# Shaping a minibinder against a Sel1 repeat protein

Our target is a Sel1 repeat family protein from Burkholderiales, possibly a single domain of it. The site is a largely helical surface where nonpolar side chains lie among charged and polar ones.

Here is the target: MTETTERICACSVPTAALLLDRSERTLQRWCEDGTLQVVHRDARRGSRQLVNLAQVLEFFGPHSAPDFAALIEAADTGHAEAETDLGLALLQEGKAVAAVAFFQRAARQDHPEAMHWLYRCYREGLGIERDENLAMMWLHKAAAQGHVIAQAQTSALRDLAVQQLASGAAARQAG

And here is our starting binder, 81 residues long: MTEKQERNRHFLNQELRGKVSMRPFIATLDEAKAIFERAFDAAAAEAKAKNDLAFVELTNSKGKVIRFYGYSPEKGRKRLI

This is the structural model for those sequences.
């Protein structure tokens, strides 16, 4: 049993909107009418309005991930690794659309693992419409950013294609 | 979920002939490696039969890749991580 410490978990409006598959305008309206409690406003330049994460999770619904609020708070810092970790947890909760959104945030920061997950999502239509061309684009971007697995996959795909073309050309020549 | 169960949480990610799947599971590290080896053997055999590619990845609860094997017709079976 964990020690109970009085602390209000919070996240930004953009993060809450992605989690709930709602517009930021809707969440702003909820803050204004008291539906969603404003917890703390970061006074630093470019700060974001923070909302009560427990309330966000009431709208989100049941979840089984351990320390889910902490995962969300970490991702809300904007660090690509944390955004990718949250994306993985969201996939496990069956929230693939939200997961893709966080992979996209991390991928815009050139995070190779998030790019590789976007490849998988586009390849299978997981949380986003299946698109082979976009899948291949994200695979190559991940490889260009040094993703070792993506590099192995792109190399293998290239070698297979070359062999299949050579085999077809040899068959035509032999015939 | 207990701290022990969290350490034992793994994901098996498979790409076989362009189809991707991701499967979470709970096992000790030794059990997870055995599950991974069996999954790769099966995927590689199917890829070989179809002259295509297979990749299997084992990751832990923190997203770290523990094992990654691949199969291709040119290079055969390869431990990549």
């Amino acid at each position: 049993m964990t020690e109970t410490t009085e602390r209000i978990c919070a996240c930004s409006v953009p993060t809450a909107a992605l989690l709930l598959d709602r517009s930021e305008r809707t969440l702003q309206r909820w803050c204004e009418d008291g539906t969603l409690q404003v917890v703390h406003r970061d006074a630093r330049r470019g700060s974001r309005q923070l909302v009560n994460l427990a309330q966000v999770l009431e709208f989100f619904g049941p979840h089984s991930a351990p320390d889910f609020a902490a995962l969300i708070e970490a991702a809300d810092t904007g660090h690509a690794e944390a955004e990718t970790d949250l994306g993985l947890a969201l996939l496990q909760e069956g929230k693939a659309v939200a997961a893709v959104a966080f992979f996209q945030r991390a991928a815009r920061q050139d995070h190779p693992e998030a790019m590789h997950w976007l490849y998988r999502c586009y390849r299978e239509g997981l949380g986003i419409e299946r698109d082979e061309n976009l899948a291949m684009m994200w695979l190559h971007k991940a490889a260009a950013q040094g993703h070792v697995i993506a590099q192995a996959q792109t190399s293998a795909l290239r070698d297979l294609a070359v062999q299949q073309l050579a085999s077809g050309a040899a068959a035509r020549q032999a015939g | 979920m207990t701290e022990k169960q969290e350490r034992n949480r793994h994901f098996l990610n498979q790409e076989l002939r362009g189809k991707v799947s991701m499967r979470p599971f709970i096992a000790t590290l030794d059990e997870a490696k055995a599950i991974f080896e069996r999954a790769f053997d099966a995927a590689a055999a199917e890829a070989k039969a179809k002259n295509d590619l297979a990749f299997v990845e084992l990751t832990n609860s923190k997203g770290k890749v523990i094992r990654f094997y691949g199969y291709s017709p040119e290079k055969g079976r390869k431990r990549l991580i």

Every structure and binding effect we discuss is predicted by computation, not measured. The binder meets the target mainly through its strands and loops. Each round makes substitutions in the best binder so far, which we call the template, and is judged against it.

## Round 1: L to V at position 53

We begin in a loop, where L to V at position 53 is predicted to be harmful. The leucine rests against target A156, L157 and L160. Valine may be too short for that nonpolar patch, though the variant cannot be placed reliably. We keep the template.

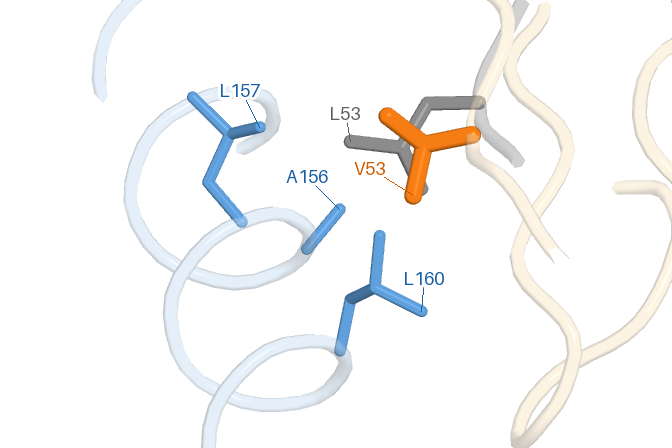
L to V at position 53 beside target A156, L157 and L160, with the old side chain gray, the new one orange and target residues blue. In every panel, a dashed line is a polar contact in that particular model; some don't hold up in repeat predictions, and the text doesn't count them.

## Round 2: R to I at position 9, L to F at position 53

Together, R to I at position 9 and L to F at position 53 are predicted to be harmful. Isoleucine cannot make the hydrogen bond from the binder's first strand to target Q92, and phenylalanine may fit leucine's patch poorly. With no dependable structure, we cannot apportion blame, and we keep neither.

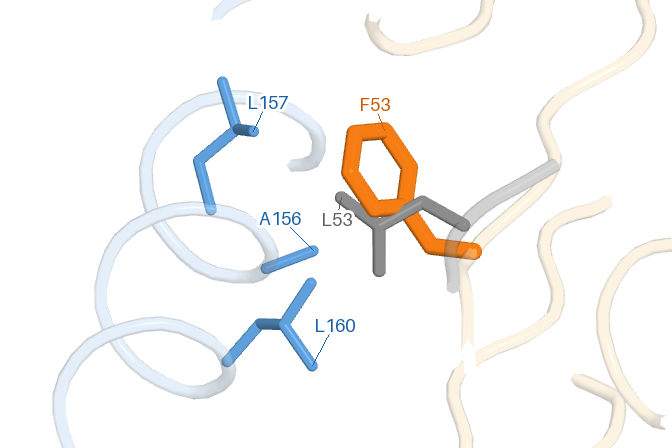
L to F at position 53, overlaid on the earlier pose, near target A156, L157 and L160.

## Round 3: F to L at position 55

On the third strand, F to L at position 55 is predicted to be harmful, so phenylalanine stays. Its ring covers target Q153 and A156. Leucine probably offers less surface there, although the variant's placement is uncertain.

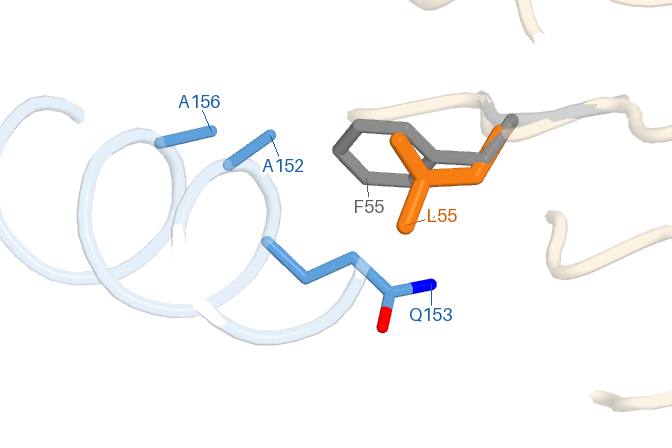
F to L at position 55, overlaid on the earlier pose, near target A152, Q153 and A156.

## Round 4: N to L at position 13, F to A at position 68

Pairing N to L at position 13 with F to A at position 68 is predicted to be harmful. In the template, first-strand N13 meets target W117 and R120, while fourth-strand F68 meets target I149. The variant has no trustworthy arrangement to show what changes, and the template stands.

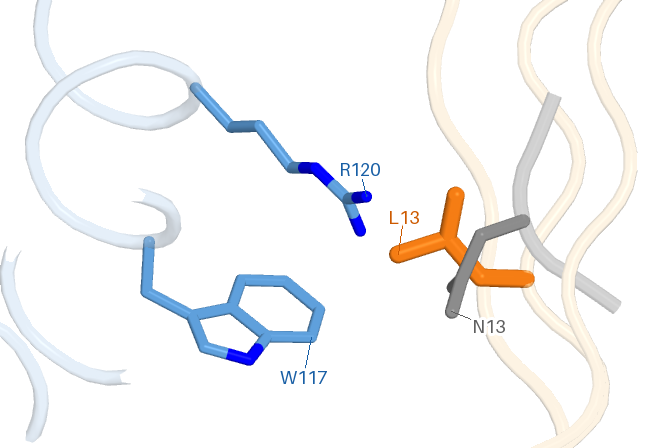
N to L at position 13 beside target W117 and R120.

## Round 5: T to R at position 59

Now take T to R at position 59, which is predicted to be very helpful. This third-strand threonine makes no steady contact, whereas arginine reaches target E113 to form a salt bridge and lies against target W117. Binder K64 also gains a salt bridge to target D85. These gains apparently outweigh the like charge of nearby target R120 and some packing lost by binder N13, V20 and M22. This becomes our template.

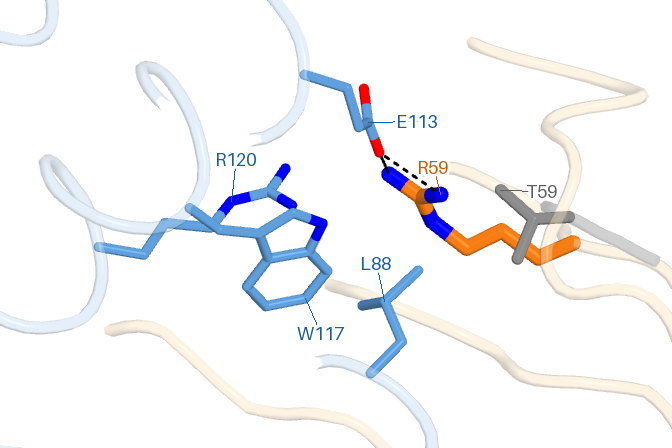
T to R at position 59 among target L88, E113, W117 and R120.

## Round 6: E to K at position 57

A charge reversal on the same strand, E to K at position 57, is predicted to be very harmful. The glutamate forms a salt bridge with target R120. Lysine presumably turns attraction into repulsion, though no reliable complex emerges to confirm it. We retain glutamate.

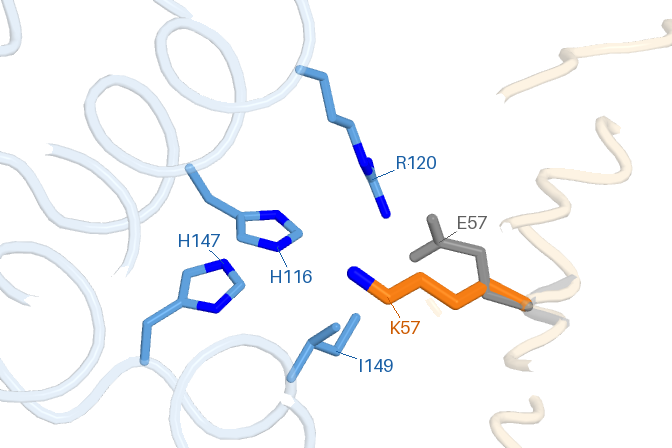
E to K at position 57, overlaid on the earlier pose, near target H116, R120, H147 and I149.

## Round 7: V to F at position 20

On the second strand, V to F at position 20 is predicted to be very helpful. Both residues contact target R120 and E124, with a backbone hydrogen bond to the latter. The ring also reaches target W117, and that aromatic packing plausibly explains the gain. Elsewhere, binder K75 picks up a hydrogen bond to target S155. We carry F20 forward.

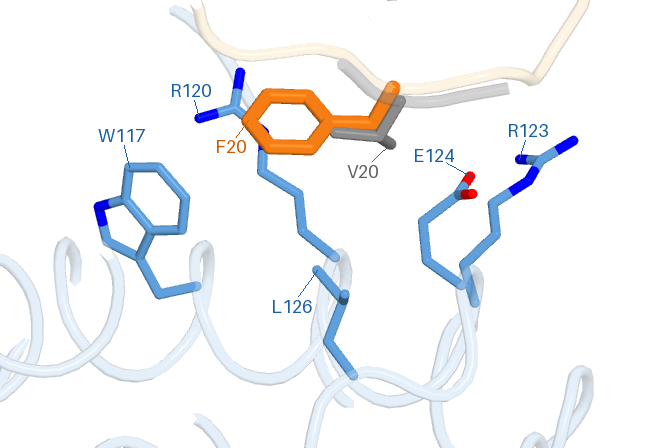
V to F at position 20 among target W117, R120, R123 and E124.

## Round 8: E to Q at position 74

E to Q at position 74 is predicted to be harmless, with no real gain. Either loop residue leans on target D159. Removing a negative charge beside an aspartate sounds attractive, but any repulsion here seems to cost little. The template is unchanged.

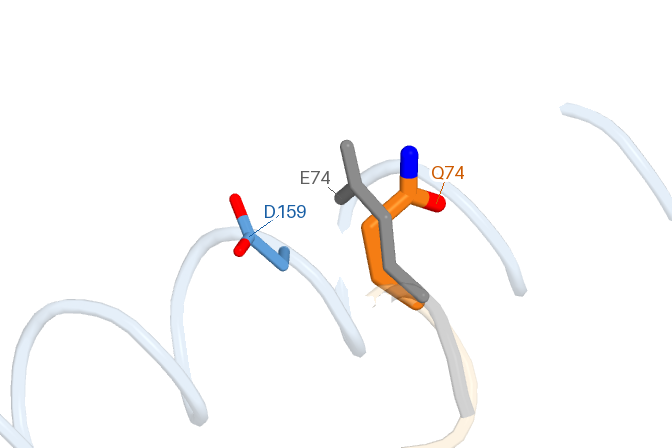
E to Q at position 74 beside target D159.

## Round 9: E to R at position 6

In the binder's first helix, E to R at position 6 is predicted to be harmless, leaving things about level. Both side chains touch target P66, which has no charge to favor either one. We stay with glutamate.

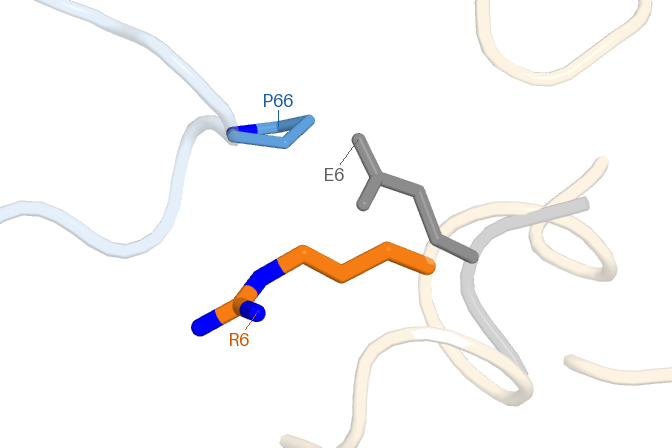
E to R at position 6 beside target P66.

## Round 10: K to R at position 75

The prediction for K to R at position 75, on the fifth strand, is a harmless exchange. Arginine preserves the salt bridge to target D159 but loses the hydrogen bond to target S155, while binder R59 gains packing against target W117. The trade looks even, and we do not adopt it.

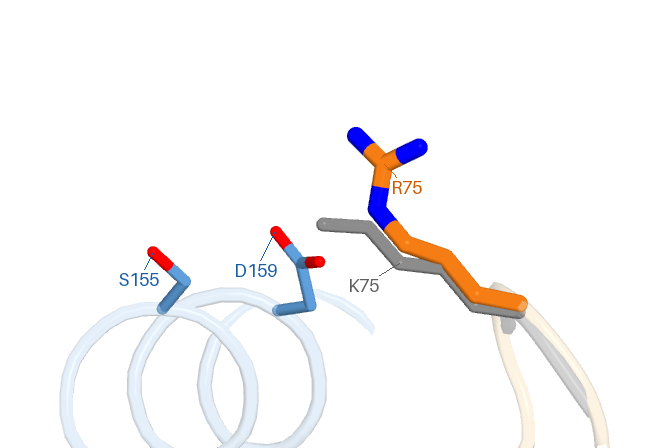
K to R at position 75 beside target S155 and D159.

## Round 11: E to Y at position 15, K to G at position 64

Combining E to Y at position 15 with K to G at position 64 is predicted to be very harmful. The binder's first-strand E15 hydrogen-bonds to target Y119 and Q153 and pairs with target R120; its loop residue K64 bridges to target E81 and D85. The variant sits differently, with tyrosine against target H140 and glycine making no steady contact. Losing either polar anchor could be responsible, and we keep both.

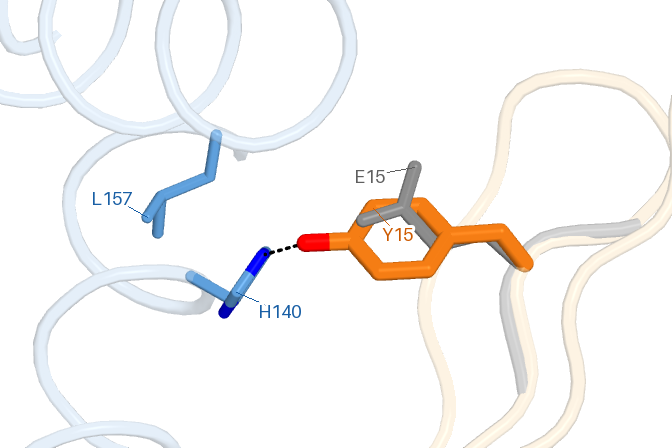
E to Y at position 15, with the old binder overlaid on the new pose, near target H140 and L157.

## Round 12: K to M at position 19, V to I at position 65

K to M at position 19 plus V to I at position 65 is predicted to be harmful. On the second strand, lysine and methionine alike only graze target E124. In the loop, isoleucine actually meets target I149 more fully than valine does. The contacts don't explain this result, and the pair is dropped.

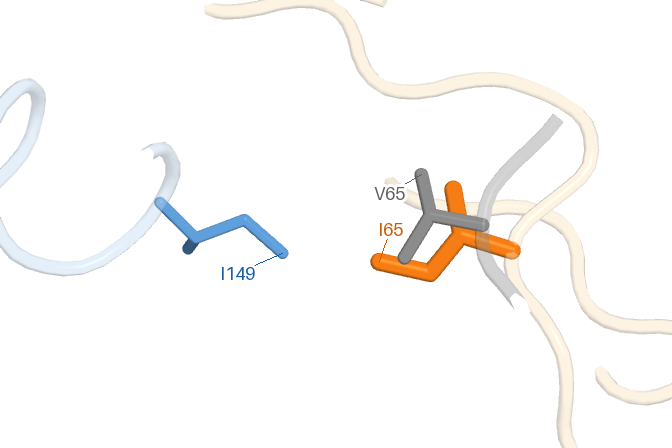
V to I at position 65 beside target I149.

## Round 13: F to V at position 20, I to K at position 81

Next come F to V at position 20 and I to K at position 81, jointly predicted to be very harmful. Valine gives up target W117, although binder M22 now touches it, and the terminal lysine loses isoleucine's contact with target V148. Links from binder K64 to target D85 and binder K75 to target S155 also vanish. Round 7 suggests that losing the ring matters, but lysine's share is unknown. The template stands.

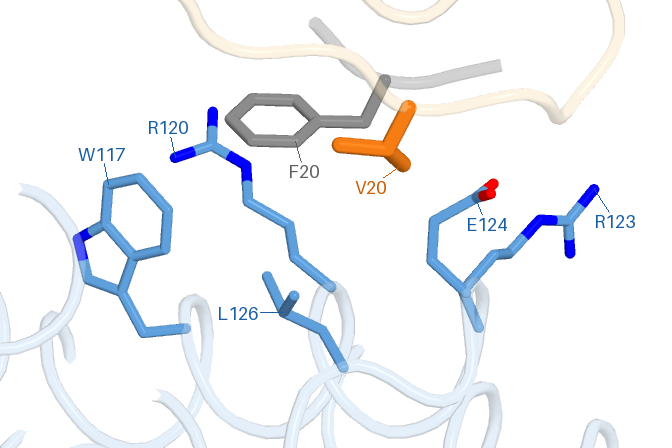
F to V at position 20 among target W117, R120, R123 and E124.

## Round 14: N to L at position 13, F to A at position 68

On the present template, N to L at position 13 with F to A at position 68 is predicted to be helpful. Leucine settles against target W117, which asparagine only brushes. Alanine keeps target I149 but releases target A152. Around it, binder L80 gains target A152, binder E57 gains target I149, and binder I81 shifts from target V148 to I149.

We carry both forward without crediting either alone. Recall that this very pair is predicted to be harmful in round 4. The template now has R59 and F20, which may hold the interface steady enough to allow repacking.

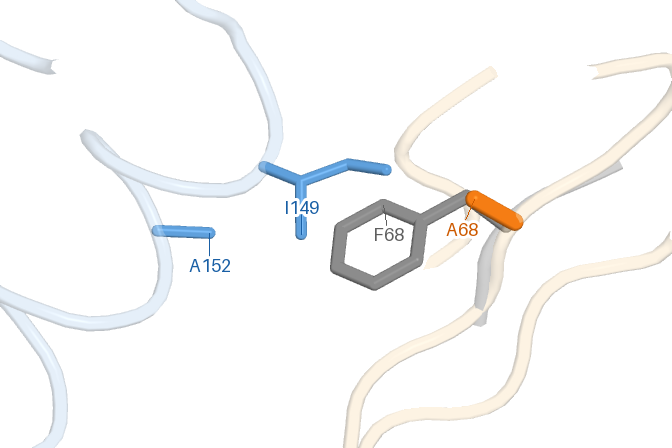
F to A at position 68 beside target I149 and A152.

## Round 15: F to R at position 11

Back on the first strand, F to R at position 11 is predicted to be very harmful. The ring lies against target Q92, and a flexible, charged side chain probably cannot replace that flat surface. The variant's position is unresolved, and phenylalanine stays.

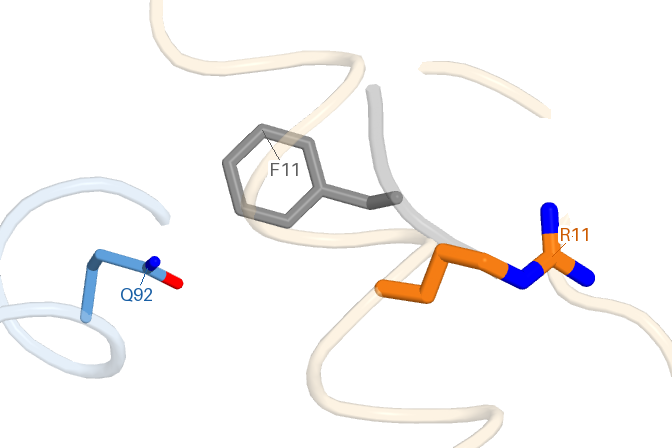
F to R at position 11 beside target Q92.

## Round 16: F to L at position 20, R to I at position 59

Made together, F to L at position 20 and R to I at position 59 are predicted to be very harmful. They remove both the ring spanning target W117, R120 and E124 and the charge that pairs with target E113. Both losses may matter, but we have no convincing complex to inspect. Neither substitution is kept.

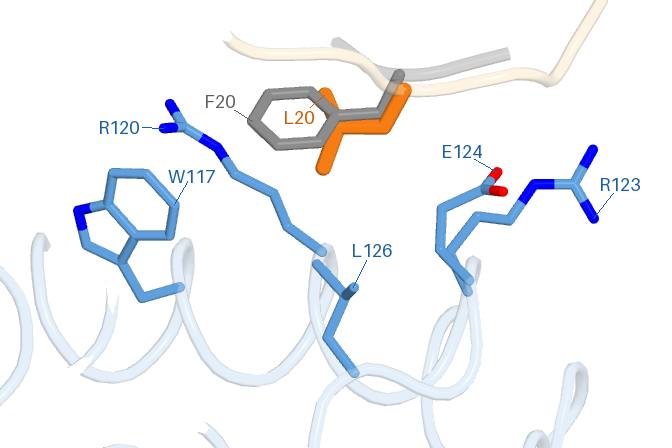
F to L at position 20 among target W117, R120, R123 and E124.

## Round 17: F to S at position 11, E to H at position 15

F to S at position 11 alongside E to H at position 15 is predicted to be very harmful. Serine offers little surface to target Q92. Histidine lacks the negative charge of the glutamate, which now pairs with target R123 while hydrogen-bonding to target Y119 and Q153. Either could explain why the variant finds no clear placement, and we discard it.

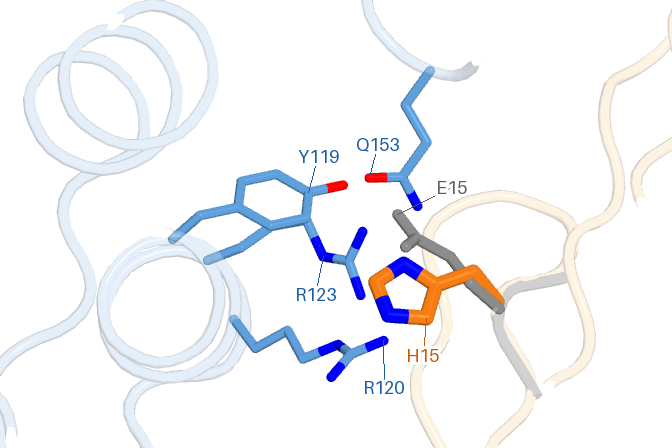
E to H at position 15, overlaid on the earlier pose, near target Y119, R120, R123 and Q153.

## Round 18: P to Q at position 73, L to F at position 80

For P to Q at position 73 with L to F at position 80, the predicted effect is harmful. The loop proline rests on target L160, whereas glutamine merely skims target Q163. On the fifth strand, phenylalanine meets target A152 just as leucine does. Lost proline packing or rigidity is a possible cause, though the ring could contribute. We keep the template.

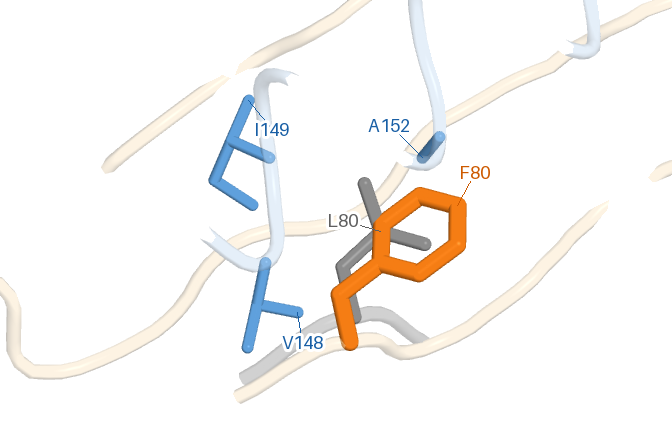
L to F at position 80 beside target V148, I149 and A152.

## What this target wants from a binder

The best design is the template from round 14: MTEKQERNRHFLLQELRGKFSMRPFIATLDEAKAIFERAFDAAAAEAKAKNDLAFVELRNSKGKVIRAYGYSPEKGRKRLI

It carries N to L at position 13, V to F at position 20, T to R at position 59 and F to A at position 68. Together these are predicted to be very helpful relative to the start, and the interface is modelled with confidence.

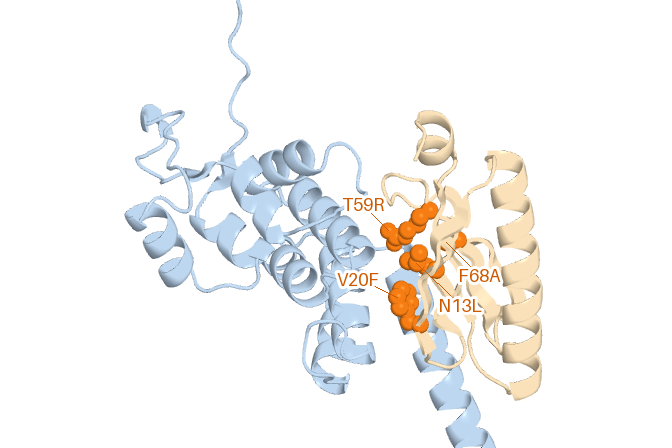
The whole final complex, with the target pale blue, the binder pale orange and side chains that differ from the start as orange spheres.

So what do the predictions favor? Around target W117, they favor nonpolar cover: phenylalanine at binder position 20 and, in this setting, leucine at 13 paired with alanine at 68. They also favor rings at binder positions 11 and 55, and leucine at 53 against target A156, L157 and L160.

They favor complementary charges, with binder R59 facing target E113 and binder E57 facing target R120. The polar contacts of binder E15 and K64 and the packing of binder P73 and I81 look worth preserving too, although that evidence comes only from paired substitutions. Binder positions 6, 74 and 75 tolerate the alternatives tried.

The predictions argue against a positive charge at binder position 57, against replacing the rings at 11, 20 or 55, and against valine at 53. They also caution us about context, since the same substitutions can be predicted harmful on one template and helpful on another.